Antibody Fv variants against an Enterobacterales helix-turn-helix regulator

The target is a helix-turn-helix transcriptional regulator from Enterobacterales.

Target sequence: MNTISERLKQKRMELNLTQAQLAEKAGMKQQSIQQIEAGSTQRPRFLFELAAALQCDPLWLLYGKKRGSRAA

Starting Fv, with heavy (HC) and light (LC) chains each numbered sequentially: VH: QVQLVQSGAEVKKPGASVKVSCKASGYDFNDGSIHWVRQAPGQGLEWMGYIFPGDGTTKYAPRLQDRVTMTRDTSTSTVYMELSSLRSEDTAVYYCARNFGRGPDYWGQGTTVTVSS VL: DVVMTQSPLSLPVTLGQPASISCKSSQSFNPDYIQYFINWFQQRPGQSPRRLIYWASNRDSGVPDRFSGSGSGTDFTLKISRVEAEDVGVYYCMQSTDEPTTFGQGTRLEIK

Folding the sequences together gives this model.
Amino acid sequence: MNTISERLKQKRMELNLTQAQLAEKAGMKQQSIQQIEAGSTQRPRFLFELAAALQCDPLWLLYGKKRGSRAA
Amino acid sequence: QVQLVQSGAEVKKPGASVKVSCKASGYDFNDGSIHWVRQAPGQGLEWMGYIFPGDGTTKYAPRLQDRVTMTRDTSTSTVYMELSSLRSEDTAVYYCARNFGRGPDYWGQGTTVTVSS
Amino acid sequence: DVVMTQSPLSLPVTLGQPASISCKSSQSFNPDYIQYFINWFQQRPGQSPRRLIYWASNRDSGVPDRFSGSGSGTDFTLKISRVEAEDVGVYYCMQSTDEPTTFGQGTRLEIK
């Protein structure tokens, strides 16, 4: 999962939520969810609420896998 | 200063309808949802449903879905809850409340609806 | 529908003493959830409900630190470490983790 769009859509579908249901749970407009999933928006305004609704870590949602140390 | 200001008290006869308004101010009306919750005299809180004013999406409690309608007017930042085919058990205080993703945070003052013959 | 059962329904408390209110769901929420959408509200006589706690354990802005929430799975608790006269009212839990949103029946807190 390479983008916030893909991570959001995957989690939403795992929870059997429509974009409208996710939007309501996060306190966002449905269009804002649509824009994130379409790749038009990279920094959701309601990140913590969105991550809570998706039952995931907000840093993971925003950036993907947590960045760990690795040999250069 | 977020505010939700509701319309005044109503007295209705059984079989009538009531339409309660809730005017929002102090935030972007298109954000979040507005929930309706009622409280019969001496009783607890009952969730009735929500409307998302940004696009008009609604969800209603299954017990009420045949009788409740929620609408909004974006030009006045106002939501409406209409309950039809009123019965005496619909006597309650009706509240609107804003939900920004963490549950209802700001509540209206309540609207008393009395249904009596 | 998830039934939220509060206990006790009536809670007389001596000023300055702790109080604890239980809220239990009729079915388990997933214990691995990062967030439980559990709210606690206070309703003072003649007033609209006021949110105290969101996401089970987060205290709302302006709520005194003597209030705390906890819980997971089926069991959620609101605690008041030292009851004050202004705490008189009815306390409600609410869940919206699973649709539809449901409230507990309320707990009336009184000073004895």
């Amino acid at each position: 999962m390479n983008t916030i769009s893909e991570r959001l859509k995957q989690k939403r579908m795992e929870l059997n939520l429509t974009q409208a249901q996710l939007a309501e749970k996060a306190g966002m407009k449905q269009q804002s969810i649509q824009q994130i999933e379409a790749g038009s928006t990279q920094r959701p305004r309601f990140l913590f609420e969105l991550a809570a609704a998706l039952q995931c870590d907000p840093l993971w949602l925003l950036y993907g896998k947590k960045r760990g140390s690795r040999a250069a | 200063q977020v505010q939700l200001v509701q319309s005044g008290a109503e007295v209705k006869k059984p079989g009538a309808s009531v339409k309660v308004s809730c005017k929002a101010s102090g935030y972007d009306f298109n954000d979040g949802s507005i929930h309706w919750v009622r409280q019969a005299p001496g009783q607890g809180l009952e969730w009735m449903g929500y409307i998302f004013p940004g696009d008009g999406t609604t969800k209603y409690a299954p017990r009420l879905q045949d009788r409740v309608t929620m609408t909004r007017d974006t030009s006045t930042s106002t939501v409406y809850m209409e309950l039809s085919s009123l019965r005496s058990e619909d006597t309650a205080v009706y509240y609107c409340a804003r939900n920004f993703g963490r549950g209802p945070d700001y509540w209206g003052q309540g609207t008393t609806v009395t249904v009596s013959s | 529908d998830v039934v939220m059962t509060q206990s006790p329904l009536s809670l007389p408390v001596t000023l300055g003493q702790p109080a604890s209110i239980s809220c239990k769901s009729s079915q388990s929420f997933n214990p691995d959830y990062i967030q439980y959408f559990i709210n606690w509200f206070q309703q003072r006589p003649g007033q609209s409900p006021r949110r105290l706690i969101y996401w089970a354990s987060n205290r709302d802005s302006g709520v005194p630190d003597r209030f705390s929430g906890s819980g997971s799975g089926t069991d959620f608790t609101l605690k008041i470490s030292r009851v004050e006269a202004e705490d008189v009212g009815v306390y409600y839990c609410m869940q919206s983790t699973d649709e539809p949103t449901t409230f507990g029946q309320g707990t009336r807190l009184e000073i004895k």

All structures and binding outcomes here are predictions, with no affinity measurements behind them.

The first design carries HC D55L, and its predicted affinity is lower than that of the starting Fv, our initial reference. HC Asp55, in CDR-H2, only grazes target Gln30. With leucine the complex cannot be placed reliably, so it is only a guess that this edge prefers a polar residue.

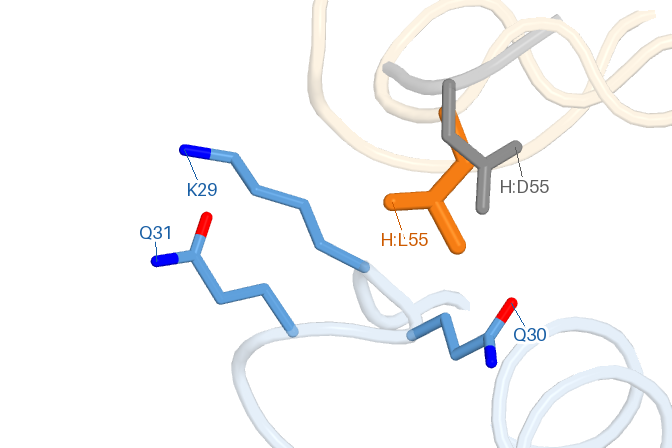
HC D55L overlaid on the reference pose, with the old side chain gray, the new one orange, and target Lys29, Gln30 and Gln31 blue. Throughout, dashed lines are the polar contacts of just the one model drawn; the text counts only contacts that most of the models share.

With LC T97L, computed binding goes down. The CDR-L3 threonine makes marginal contact with target Lys25, and the leucine variant has no dependable binding geometry. The larger side chain may be hard to accommodate.

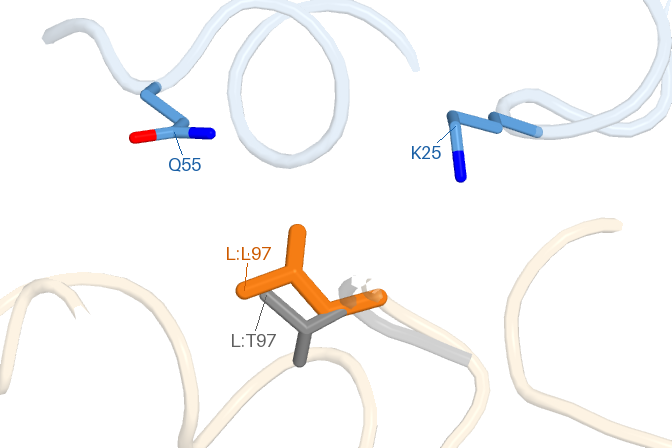
LC T97L beside target Lys25 and Gln55.

HC F52V leaves predicted affinity essentially unchanged, so the reference stays. In CDR-H2, phenylalanine rests against target Met28, whereas valine meets Glu24 in a shifted pose. HC Asp31 gains a salt bridge to target Lys29 and HC Asn99 gains hydrogen bonds to Glu24, while HC Phe100 leaves target Phe46 and LC Ile34 leaves Gln55 and Cys56. The gains and losses plausibly cancel.

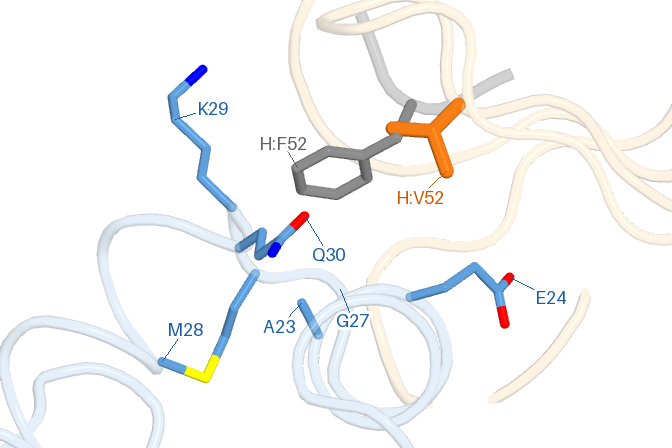
HC F52V with target Ala23, Glu24 and Gly27 through Gln30.

LC S96I is computed to be unfavorable. Ser96 in CDR-L3 has a backbone hydrogen bond with target Lys25, and isoleucine yields no trustworthy pose. A bulky, branched residue may prevent the close approach that bond needs.

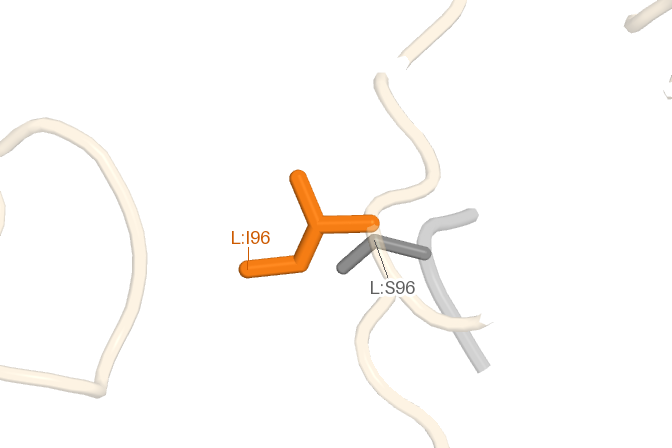
Close-up of the LC S96I site.

For HC N30T, the predicted effect is positive, and this design becomes the reference. Asparagine and threonine both just brush target Lys29 from CDR-H1, so the contacts do not explain the gain.

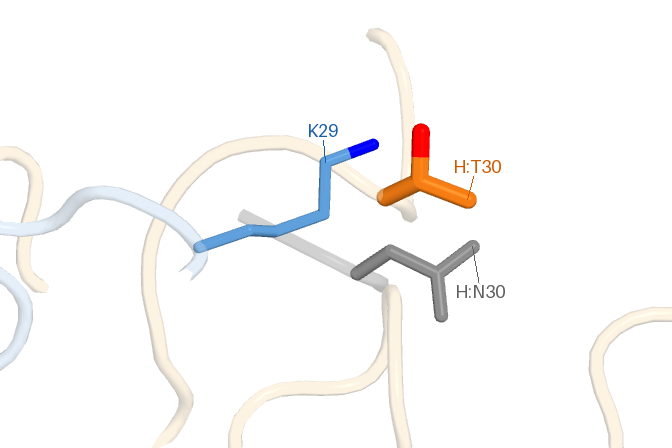
HC N30T next to target Lys29.

Adding LC Q35I makes computed binding go up, and the edit is carried forward. Either residue at this CDR-L1 position lies against target Ala52 and has a backbone hydrogen bond with Gln55. Isoleucine probably suits the alanine's methyl group better than a polar amide does, even though neighboring LC Ile34 loses its packing against target Gln55 and Cys56.

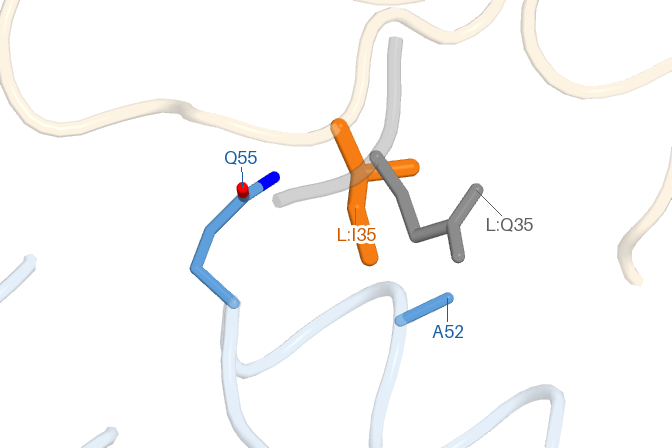
LC Q35I with target Ala52 and Gln55.

HC G101A gives a much lower predicted affinity. Gly101 in CDR-H3 skims target Lys25, Ala26, Gly27 and Glu49, and with alanine the binding mode becomes uncertain. So large a cost for a methyl group suggests tight space, or a backbone conformation that only glycine adopts easily.

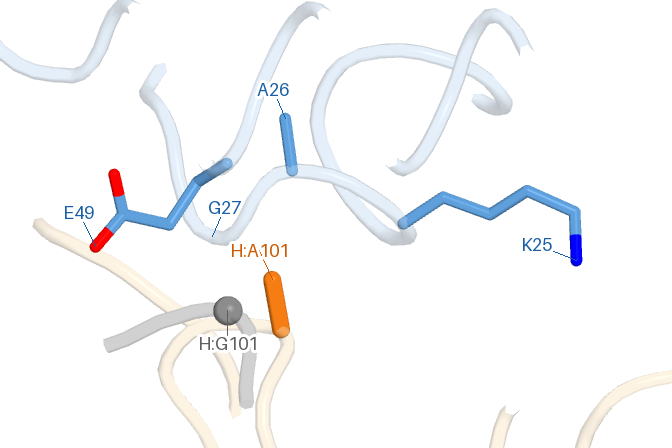
HC G101A among target Lys25, Ala26, Gly27 and Glu49.

HC F52M is computed to be favorable and joins HC N30T + LC Q35I in the reference. Just before this edit, HC Phe52 contacts target Glu24, Gly27 and Met28; methionine lies along Ala23 and Glu24. HC Asp28 and Asp31 gain salt bridges to target Lys29, HC Gly32 gains a main-chain hydrogen bond to Gly27, and a like-charge approach between LC Glu99 and target Glu24 disappears. Valine also reached Glu24 without a net benefit, so methionine's length and flexibility may be what lets the nearby loops settle.

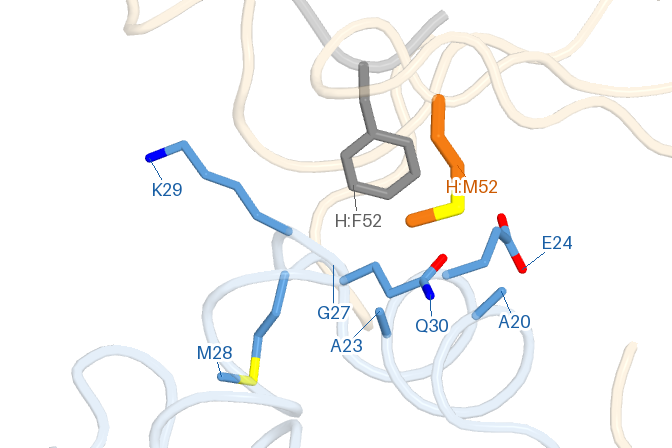
HC F52M with target Ala20, Ala23, Glu24 and Gly27 through Gln30.

Computed binding goes down sharply with LC W55L. The CDR-L2 tryptophan spans target Phe48, Glu49 and Ala52, while leucine reaches only Phe48. LC Ile34 also loses contact with target Cys56. New contacts from HC Asp31 to target Phe46 and from LC Ile35 to Gln55 do not compensate, which suggests that this helix face needs the broad indole ring.

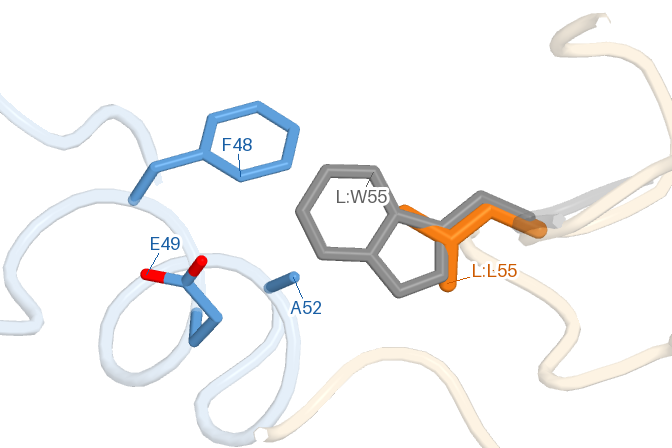
LC W55L facing target Phe48, Glu49 and Ala52.

The predicted effect of HC R102N is strongly negative. Arg102 in CDR-H3 lies against target Glu49 and forms a salt bridge with it. Asparagine, shorter and neutral, holds no stable contact, so both reach and charge appear to matter.

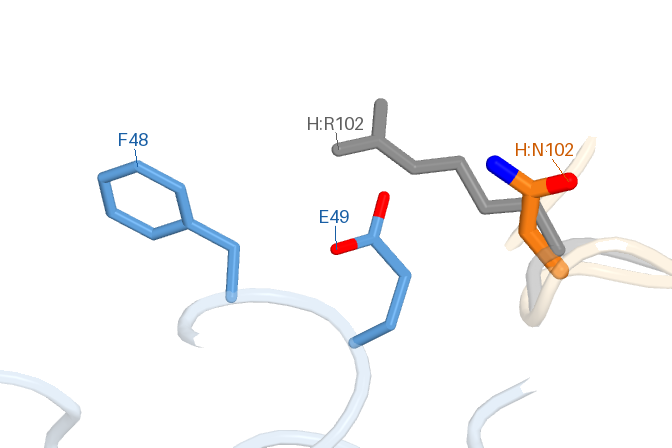
HC R102N with target Phe48 and Glu49.

In the HC N99T design, predicted affinity is far lower. Asn99 in CDR-H3 hydrogen bonds to both the backbone and the side chain of target Glu24, which threonine hardly reaches. At target Lys29, a hydrogen bond from HC Thr30 appears and the HC Asp28 salt bridge goes. A short hydroxyl side chain apparently cannot replace the amide.

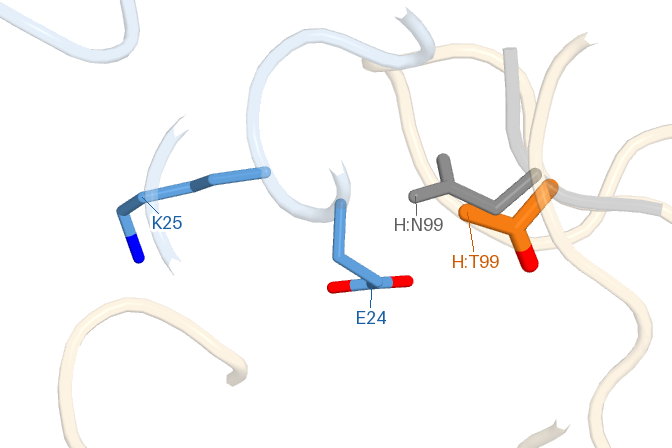
HC N99T beside target Glu24 and Lys25.

LC F37G is computed to be highly unfavorable. The CDR-L1 ring sits against target Lys25, Ala52 and Ala53, bridging two helices, whereas glycine makes no lasting contact. HC Thr30, LC Ile35 and LC Thr97 pick up contacts, but CDR-H1 loses the salt bridges from Asp28 to target Lys29 and from Asp31 to target Arg45, along with its main-chain bond to Gly27. The ring seems to help seat both chains.

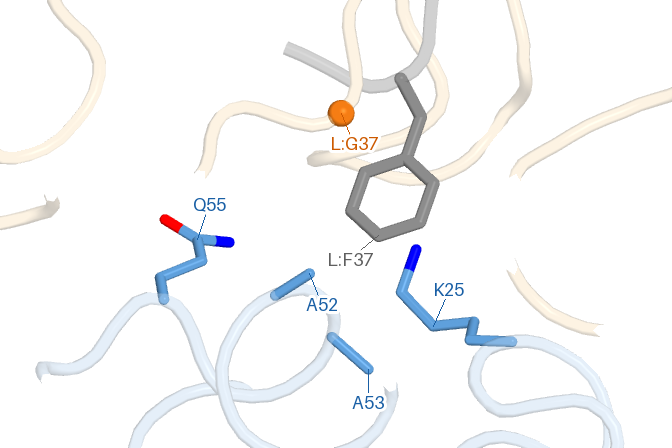
LC F37G with target Lys25, Ala52, Ala53 and Gln55.

LC E99K has a negative predicted effect. Glu99 in CDR-L3 leans on target Gln21 and hydrogen bonds to it, while lysine keeps only a glancing contact. The likely cost is the loss of an acceptor for the glutamine amide.

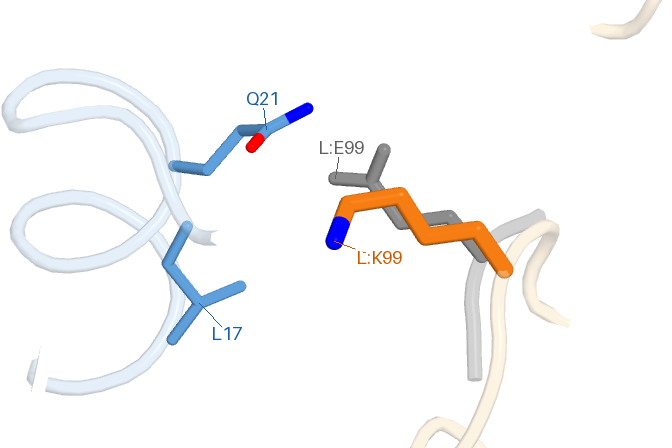
LC E99K near target Leu17 and Gln21.

With LC I34A, predicted affinity is lower. Ile34 in CDR-L1 covers target Cys56 and has a backbone hydrogen bond with Gln55; alanine keeps neither. LC Pro31 now meets target Gln55, and LC Tyr33 meets Cys56 and Asp57, without making up the loss. The larger side chain may hold the backbone in its bonding position.

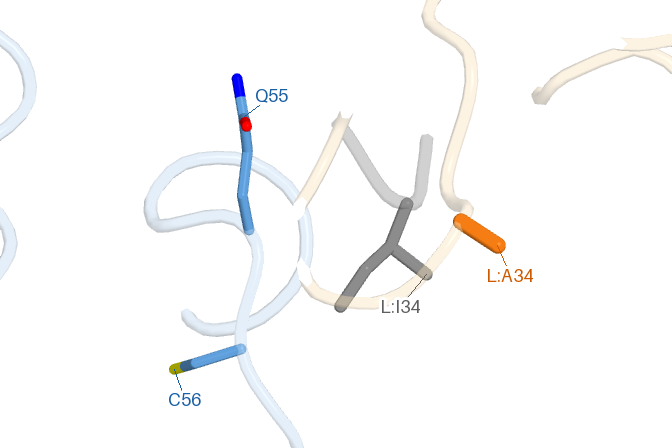
LC I34A with target Gln55 and Cys56.

For HC G101K, computed binding goes down steeply. Where glycine only skimmed the surface, lysine contacts target Phe46, forms a salt bridge with Glu49 and makes a main-chain hydrogen bond to Gly27, while HC Gly32 loses its own bond to Gly27. The added contacts look attractive, but alanine also fared badly here, so any side chain may strain the loop or displace its neighbors.

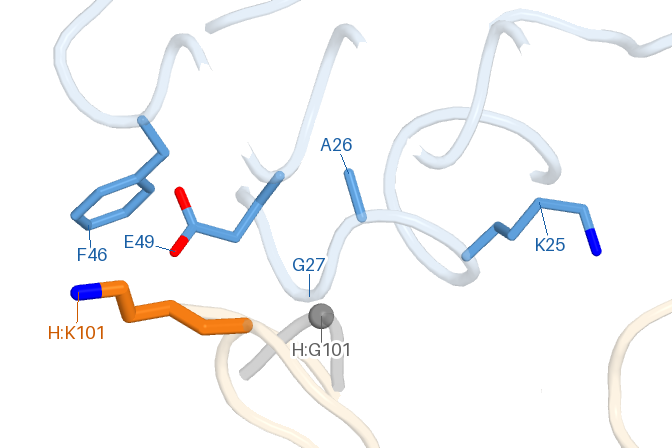
HC G101K among target Lys25, Ala26, Gly27, Phe46 and Glu49.

The best design of the series is HC N30T + HC F52M + LC Q35I, with a confidently modelled interface and a far higher predicted affinity than the start.

Its sequence: VH: QVQLVQSGAEVKKPGASVKVSCKASGYDFTDGSIHWVRQAPGQGLEWMGYIMPGDGTTKYAPRLQDRVTMTRDTSTSTVYMELSSLRSEDTAVYYCARNFGRGPDYWGQGTTVTVSS VL: DVVMTQSPLSLPVTLGQPASISCKSSQSFNPDYIIYFINWFQQRPGQSPRRLIYWASNRDSGVPDRFSGSGSGTDFTLKISRVEAEDVGVYYCMQSTDEPTTFGQGTRLEIK

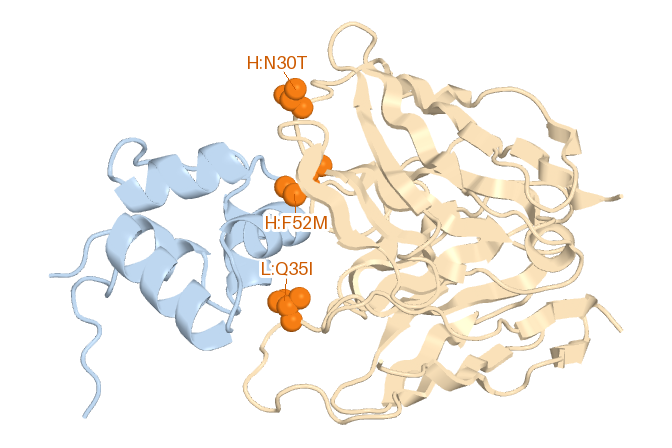
The whole complex, with the target pale blue, the Fv pale orange, and the side chains of HC N30T + HC F52M + LC Q35I as orange spheres.

Taken together, the predictions favor a binder that covers the target helix from Phe48 to Ala53 with large nonpolar side chains: aromatic rings at LC 37 and LC 55, and isoleucine at LC 35, with LC Ile34 extending the contact to target Gln55 and Cys56. The heavy chain supplies much of the polar recognition, through the Asn99 amide at target Glu24, the long, positive Arg102 at target Glu49, and the CDR-H1 aspartates at target Lys29 and Arg45, although those aspartates are not themselves varied. Flexible methionine is preferred at HC 52, glutamate at LC 99 and, for reasons the contacts leave open, threonine at HC 30.

The predictions argue against shrinking the light-chain aromatics or LC Ile34, reversing the charge at LC 99, and putting bulky aliphatic residues in place of HC Asp55, LC Ser96 or LC Thr97. They also strongly favor keeping glycine at HC 101, even when a larger residue offers more contact with the target.